User: What surface does this nanobody cover on the ARID domain of mouse Protein Jumonji?

Target: WGPNVQRLACIKKHLRSQGITMDELPLIGGCELDLACFFRLINEMGGMQQVTDLKKWNKLADMLRIPKTAQDRLAKLQEAYCQYLLSYDSLSP

Starting nanobody: EVQLLESGGGEVQPGGSLRLSCAASGFTVSRRISSWYRQAPGKQREWVSTIGILGTTEYAESVKGRFTISRDNAKNTLYLQMSSLRAEDTAVYYCATSGFVRTSGGARREKYWGQGTLVTVKP

Modelled complex:
């Protein structure tokens, strides 16, 4: 079990405690969104606000391998953060 | 009920400018993904620009540097500022909004469209 598998399980457990069941990973541009990697990369970049202030959403989308041709990929990525990671991220150690 | 009402279209000379407005009701514009599309006669509807929940903007290559999408949260209104207009920009312009709605069967993406406003750039 790699760290990403453990992280995804923690995210899913938190979402279930909020009444949200995620049977499948969300799709952006037909590609599954790696929520564990997304969470890790945002934190490595200094948090959601810093990614936004420094205009790094496009780089983050590229690192998540979302095709540049996917319509609204940055908007959908931000929406997915708000839906699936925001409450988990606010738990902070 | 969700409604989108475009305005601000009209005739303009090449090189001119127009600002399109999209008044939204039944939802908060800043809480949804909002976009402009356009459809020229005889062509398929094409994407023009999108503004995300966190304010990040994206543009079609054909309009980059000439068009600016924005919103005014106090007026619940989406805008498209168009400048350096060309004959090929002639089209009916539509605003659209997309977001998730919780239903009895789970969350579902919903998309709504306005009725459009005509922009004509004279030859």
């Amino acid at each position: 079990w790699g760290p990403n598998v453990q992280r995804l399980a923690c995210i899913k457990k938190h979402l279930r405690s909020q009444g949200i069941t995620m049977d499948e990973l969300p799709l952006i541009g037909g590609c599954e969104l790696d929520l564990a990697c997304f969470f890790r990369l945002i934190n490595e970049m200094g948090g959601m606000q810093q990614v936004t202030d420094l205009k790094k959403w496009n780089k983050l989308a590229d690192m998540l391998r979302i095709p540049k041709t996917a319509q609204d990929r940055l908007a959908k990525l931000q929406e997915a953060y708000c839906q699936y990671l925001l409450s988990y991220d606010s738990l902070s150690p | 009920e969700v409604q989108l009402l475009e305005s601000g279209g009209g005739e303009v000379q090449p090189g001119g400018s127009l600002r399109l407005s999209c008044a939204a009701s039944g939802f908060t514009v800043s809480r949804r993904i909002s976009s402009w599309y356009r459809q020229a006669p005889g062509k398929q509807r094409e994407w023009v620009s999108t503004i995300g929940i966190l304010g990040t903007t994206e543009y079609a290559e054909s309009v980059k540097g000439r068009f600016t999408i924005s919103r005014d949260n106090a007026k619940n209104t989406l805008y498209l500022q168009m400048s350096s207009l060309r004959a090929e920009d002639t089209a009916v312009y539509y605003c659209a909004t997309s977001g998730f709605v919780r239903t009895s069967g789970g969350a579902r993406r919903e998309k709504y469209w306005g009725q459009g406003t005509l922009v004509t750039v004279k030859p």

Expert: It covers mainly the target's Q71 to Q83, a loop running into a helix, along with nearby M48 and W57. The structures and binding changes discussed here all come from computation, not measurement. Residues are numbered sequentially along each chain, and each variant is compared with the baseline, the best design so far.

User: What does L54→M in the binder's CDR2 do?

Expert: Predicted affinity is lower. Methionine lies against the target's M48, W57 and Q78 as leucine does, but a backbone hydrogen bond to Q78 disappears and neighbouring contacts shift. The more flexible side chain may hold the loop less firmly.

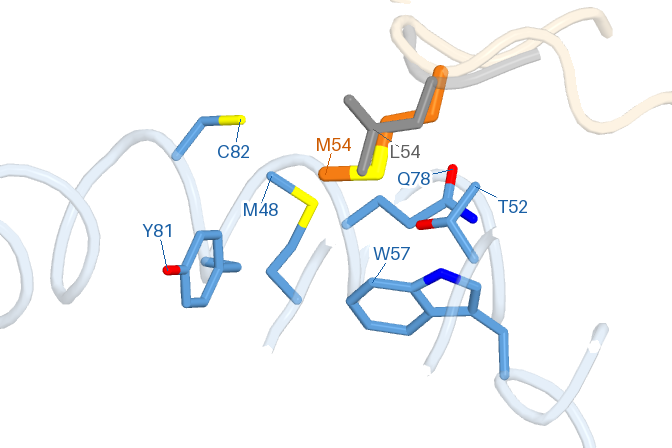
Binder mutation L54→M, with the old side chain gray, the new one orange, and target residues including M48, W57 and Q78 blue. The close-ups each come from a single predicted structure, whose polar contacts are dashed; the discussion ignores those that don't recur across predictions.

User: And L54→Q, T56→S and E58→I together in CDR2?

Expert: They are predicted to weaken binding greatly. The original residues span the target's M48, W57, D72, L74 and Q78, whereas the variant cannot be placed reliably. No single mutation can be blamed from this result.

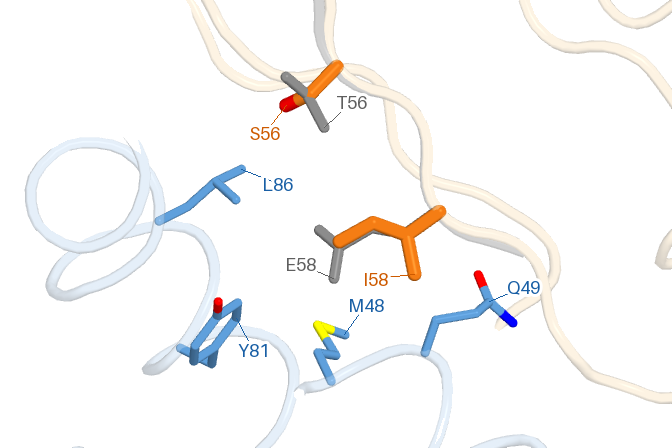
E58→I and T56→S, with the old binder overlaid on the new pose and target M48, Q49, Y81 and L86 drawn.

User: How does I33→Y in CDR1 fare?

Expert: Predicted binding is sharply reduced. Isoleucine sits against the target's A75, K76 and E79. Tyrosine may be too bulky there, though its position is too uncertain to confirm that.

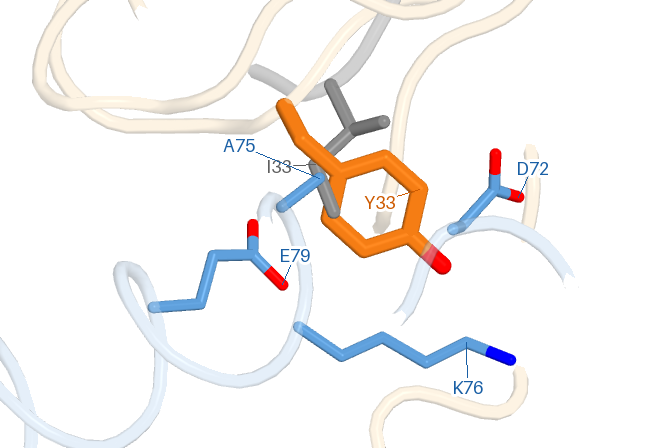
I33→Y beside target D72, A75, K76 and E79.

User: What about R102→Y in CDR3?

Expert: The predicted effect is negative. Arginine only grazes the target's G19 and I20, and the tyrosine variant has no dependable placement, so the contacts do not explain the loss.

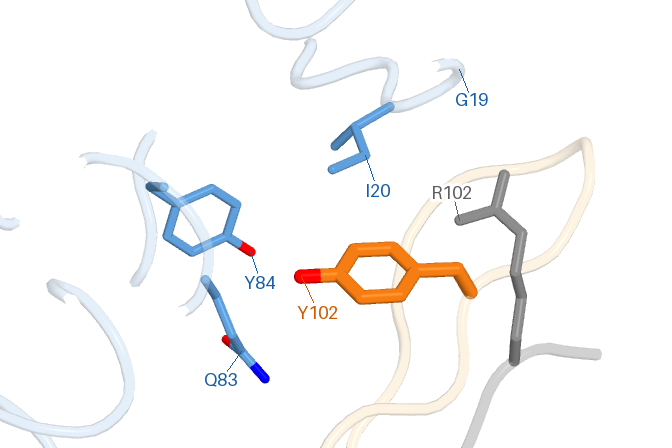
R102→Y with target G19, I20, Q83 and Y84.

User: And E58→H in CDR2?

Expert: Predicted affinity is much lower. Glutamate rests on the target's D72 and L74, despite sharing D72's negative charge. Histidine would remove that repulsion, yet the binding mode becomes uncertain, suggesting that glutamate's fit outweighs the cost of its charge.

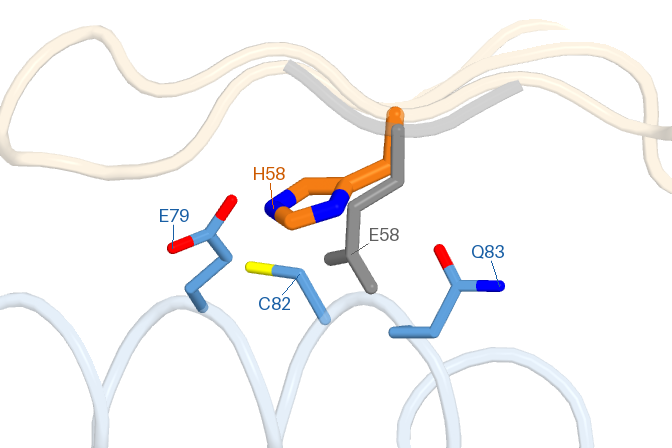
E58→H, with the old binder overlaid on the new pose and target E79, C82 and Q83 drawn.

User: What happens with F100→N in CDR3?

Expert: It is far inferior by the score. Phenylalanine leans on the target's E79 and Q83, while asparagine yields no trustworthy arrangement. A small polar group probably cannot replace the ring's contact with the carbon portions of those side chains.

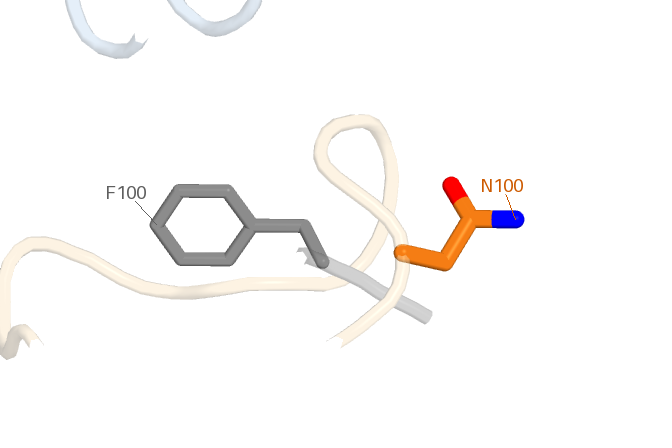
F100→N, with the old binder overlaid on the new pose.

User: How about T50→R, L54→V and E58→V in CDR2?

Expert: The predicted effect is strongly negative. In the baseline, T50 hydrogen-bonds to the target's D72, L54 reaches M48 and W57, and E58 touches D72 and L74. Arginine might seem a natural partner for D72, but no clear binding mode emerges, and the mutations' effects cannot be separated.

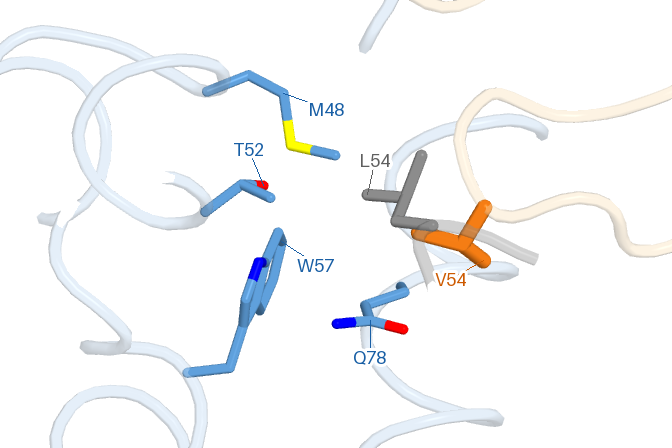
L54→V with target M48, T52, W57 and Q78.

User: What does R102→A do?

Expert: Predicted binding is essentially unchanged, so the starting design remains the baseline. Alanine still brushes the target's I20. Binder F100 gains contact with target P26, A80 and Y84, while CDR2 loses its L74 contacts and backbone hydrogen bond to Q78. These shifts may cancel out.

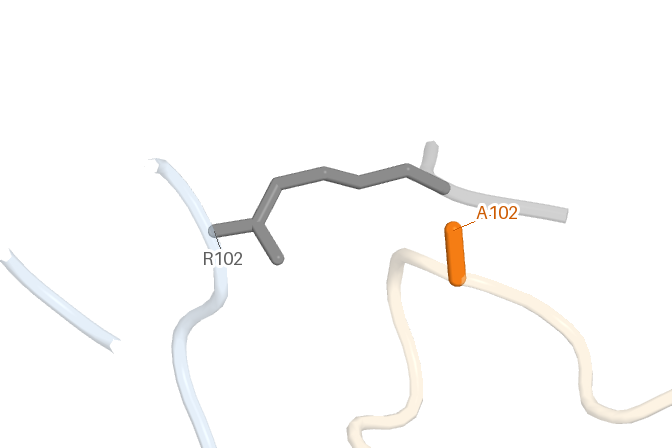
R102→A, with the old binder overlaid on the new pose.

User: And F100→L?

Expert: Predicted affinity is higher, and this becomes the baseline. Leucine meets the target's E79 and Q83 just as phenylalanine does, so the contacts alone do not explain the gain. Taken with the asparagine result, it suggests a need for a hydrophobic side chain, with leucine perhaps fitting better than a ring.

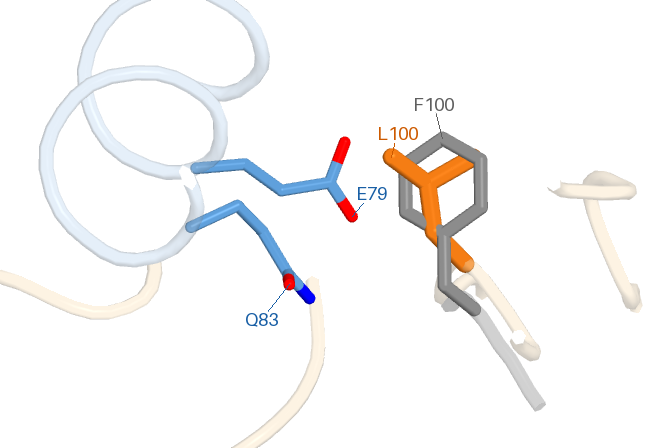
F100→L beside target E79 and Q83.

User: What does T56→L do on that baseline?

Expert: The predicted effect is about neutral, and threonine stays. Leucine touches the target's L74 and Q78 but lacks threonine's hydrogen bond to Q78. Binder L54 also loses M48, W57 and its backbone bond. Gains in CDR3 may compensate: R102 hydrogen-bonds to target Y84 and the T21 backbone, and R108 forms a salt bridge with target E24.

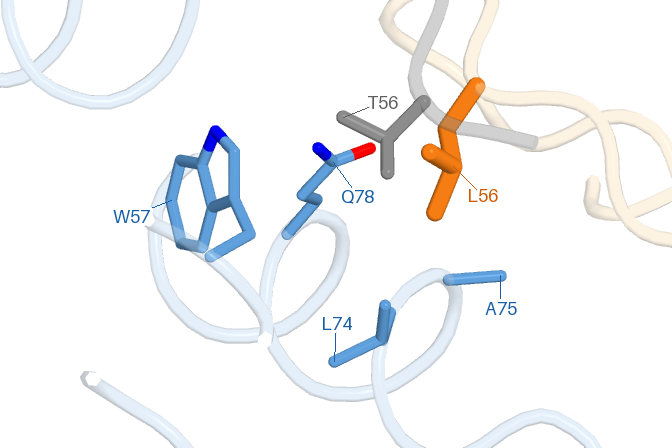
T56→L with target W57, L74, A75 and Q78.

User: How does L54→N fare?

Expert: It is predicted to weaken binding severely. Leucine covers the target's nonpolar M48 and W57, whereas the asparagine variant cannot be positioned with confidence. A short amide is probably a poor match for that patch.

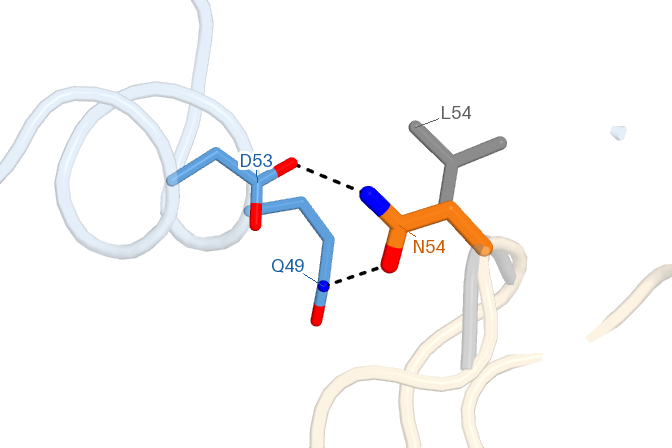
L54→N, with the old binder overlaid on the new pose and target Q49 and D53 drawn.

User: And L54→F?

Expert: Predicted binding is slightly improved, so F54 joins L100 in the baseline. The ring keeps leucine's contacts with target M48, W57 and Q78 and also reaches Y81 and C82, with the backbone hydrogen bond intact. It likely fills the hydrophobic patch more completely.

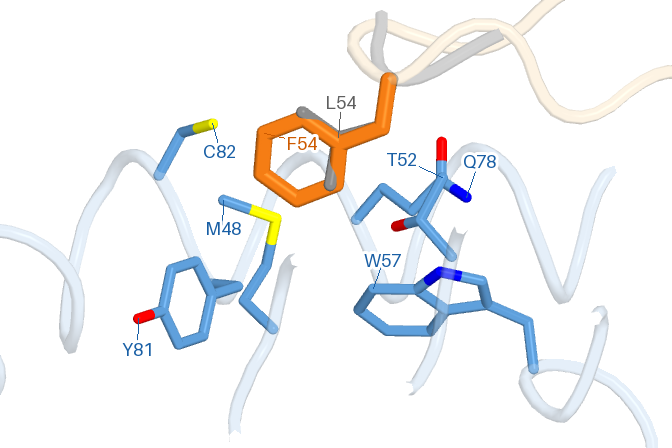
L54→F with target M48, T52, W57, Q78, Y81 and C82.

User: What about T56→S by itself?

Expert: Predicted affinity is about the same, and the baseline keeps threonine. Serine also has a hydroxyl, and it preserves both the hydrogen bond to target Q78 and the contact with L74. New backbone hydrogen bonds from binder L100 to target Q83 and binder G106 to target T21 bring no evident benefit.

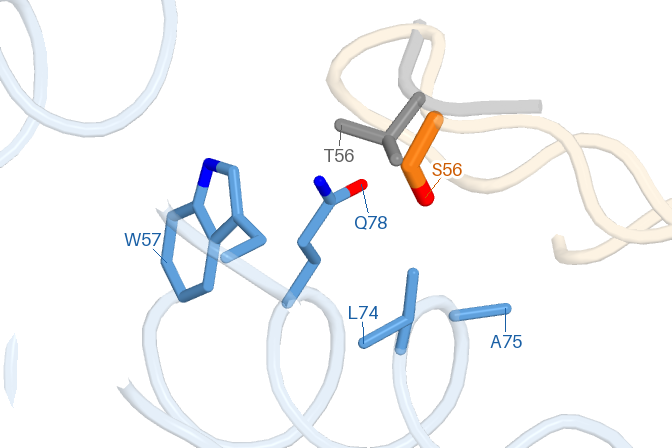
T56→S with target W57, L74, A75 and Q78.

User: What do I53→M in CDR2 and T103→V and A107→L in CDR3 do together?

Expert: They are predicted to strengthen binding slightly, and all three are carried forward. Methionine keeps isoleucine's contacts with target E79 and C82, and position 103 has no lasting contact either way. Where alanine only skims target Y84, leucine settles against Q83 and Y84. Binder R102 also gains a hydrogen bond to the target's Q18 backbone. Leucine's longer reach is a plausible contributor, but no variant isolates it.

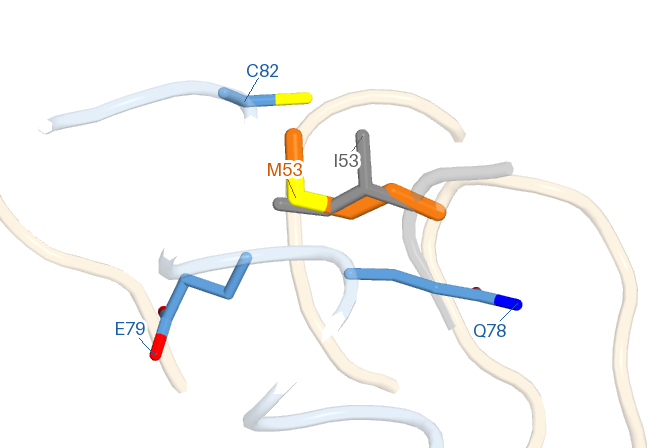
I53→M beside target Q78, E79 and C82.

User: And S34→A in CDR1?

Expert: It is roughly level by the score, so serine stays. Neither residue engages the target consistently, and the loss of binder R102's contact with target I20 appears to matter little.

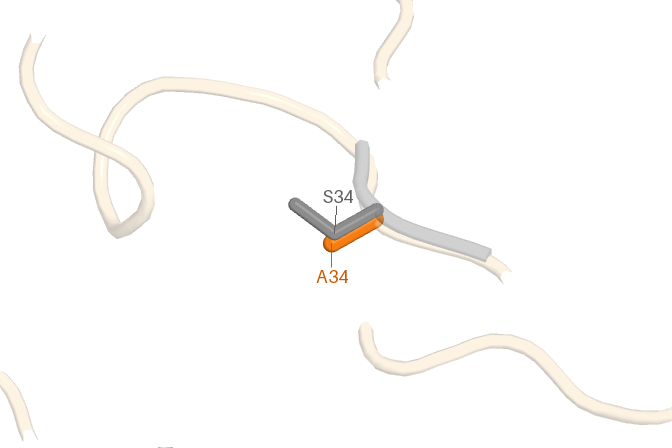
Close-up of the binder mutation S34→A.

User: Which design is best overall?

Expert: The one carrying I53→M, L54→F, F100→L, T103→V and A107→L. Its predicted affinity is far higher than the starting design's, though confidence in its modelled interface is only moderate.

Final nanobody: EVQLLESGGGEVQPGGSLRLSCAASGFTVSRRISSWYRQAPGKQREWVSTIGMFGTTEYAESVKGRFTISRDNAKNTLYLQMSSLRAEDTAVYYCATSGLVRVSGGLRREKYWGQGTLVTVKP

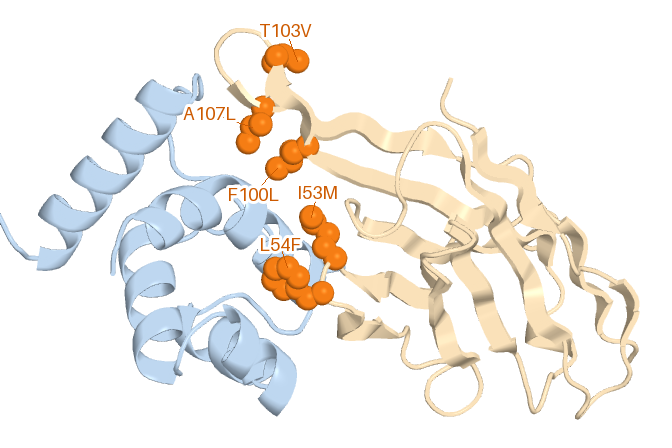
The final complex, with the target pale blue, the binder pale orange, and side chains that differ from the start as orange spheres.

User: What does this target want from a binder?

Expert: The predictions favor well-fitted hydrophobic side chains along its helical surface. Binder position 54 does best with phenylalanine over target M48, W57, Y81 and C82, and position 100 with leucine against E79 and Q83. Binder I33 covers target A75, K76 and E79. Binder M53 and L107 also line the interface, though their individual value is unresolved.

Polar contacts surround these. Binder Y37 hydrogen-bonds to target Q71, binder W47 and T50 to target D72, and binder R109 pairs with target E79. Position 56 accepts threonine, serine or leucine. Binder E58 looks worth keeping despite the nearby like charge, perhaps because it can hydrogen-bond to the target backbone from R73 to A75, as it does in the final model.

The predictions disfavor asparagine at binder positions 54 and 100, methionine at 54, tyrosine at 33 and 102, and histidine at 58.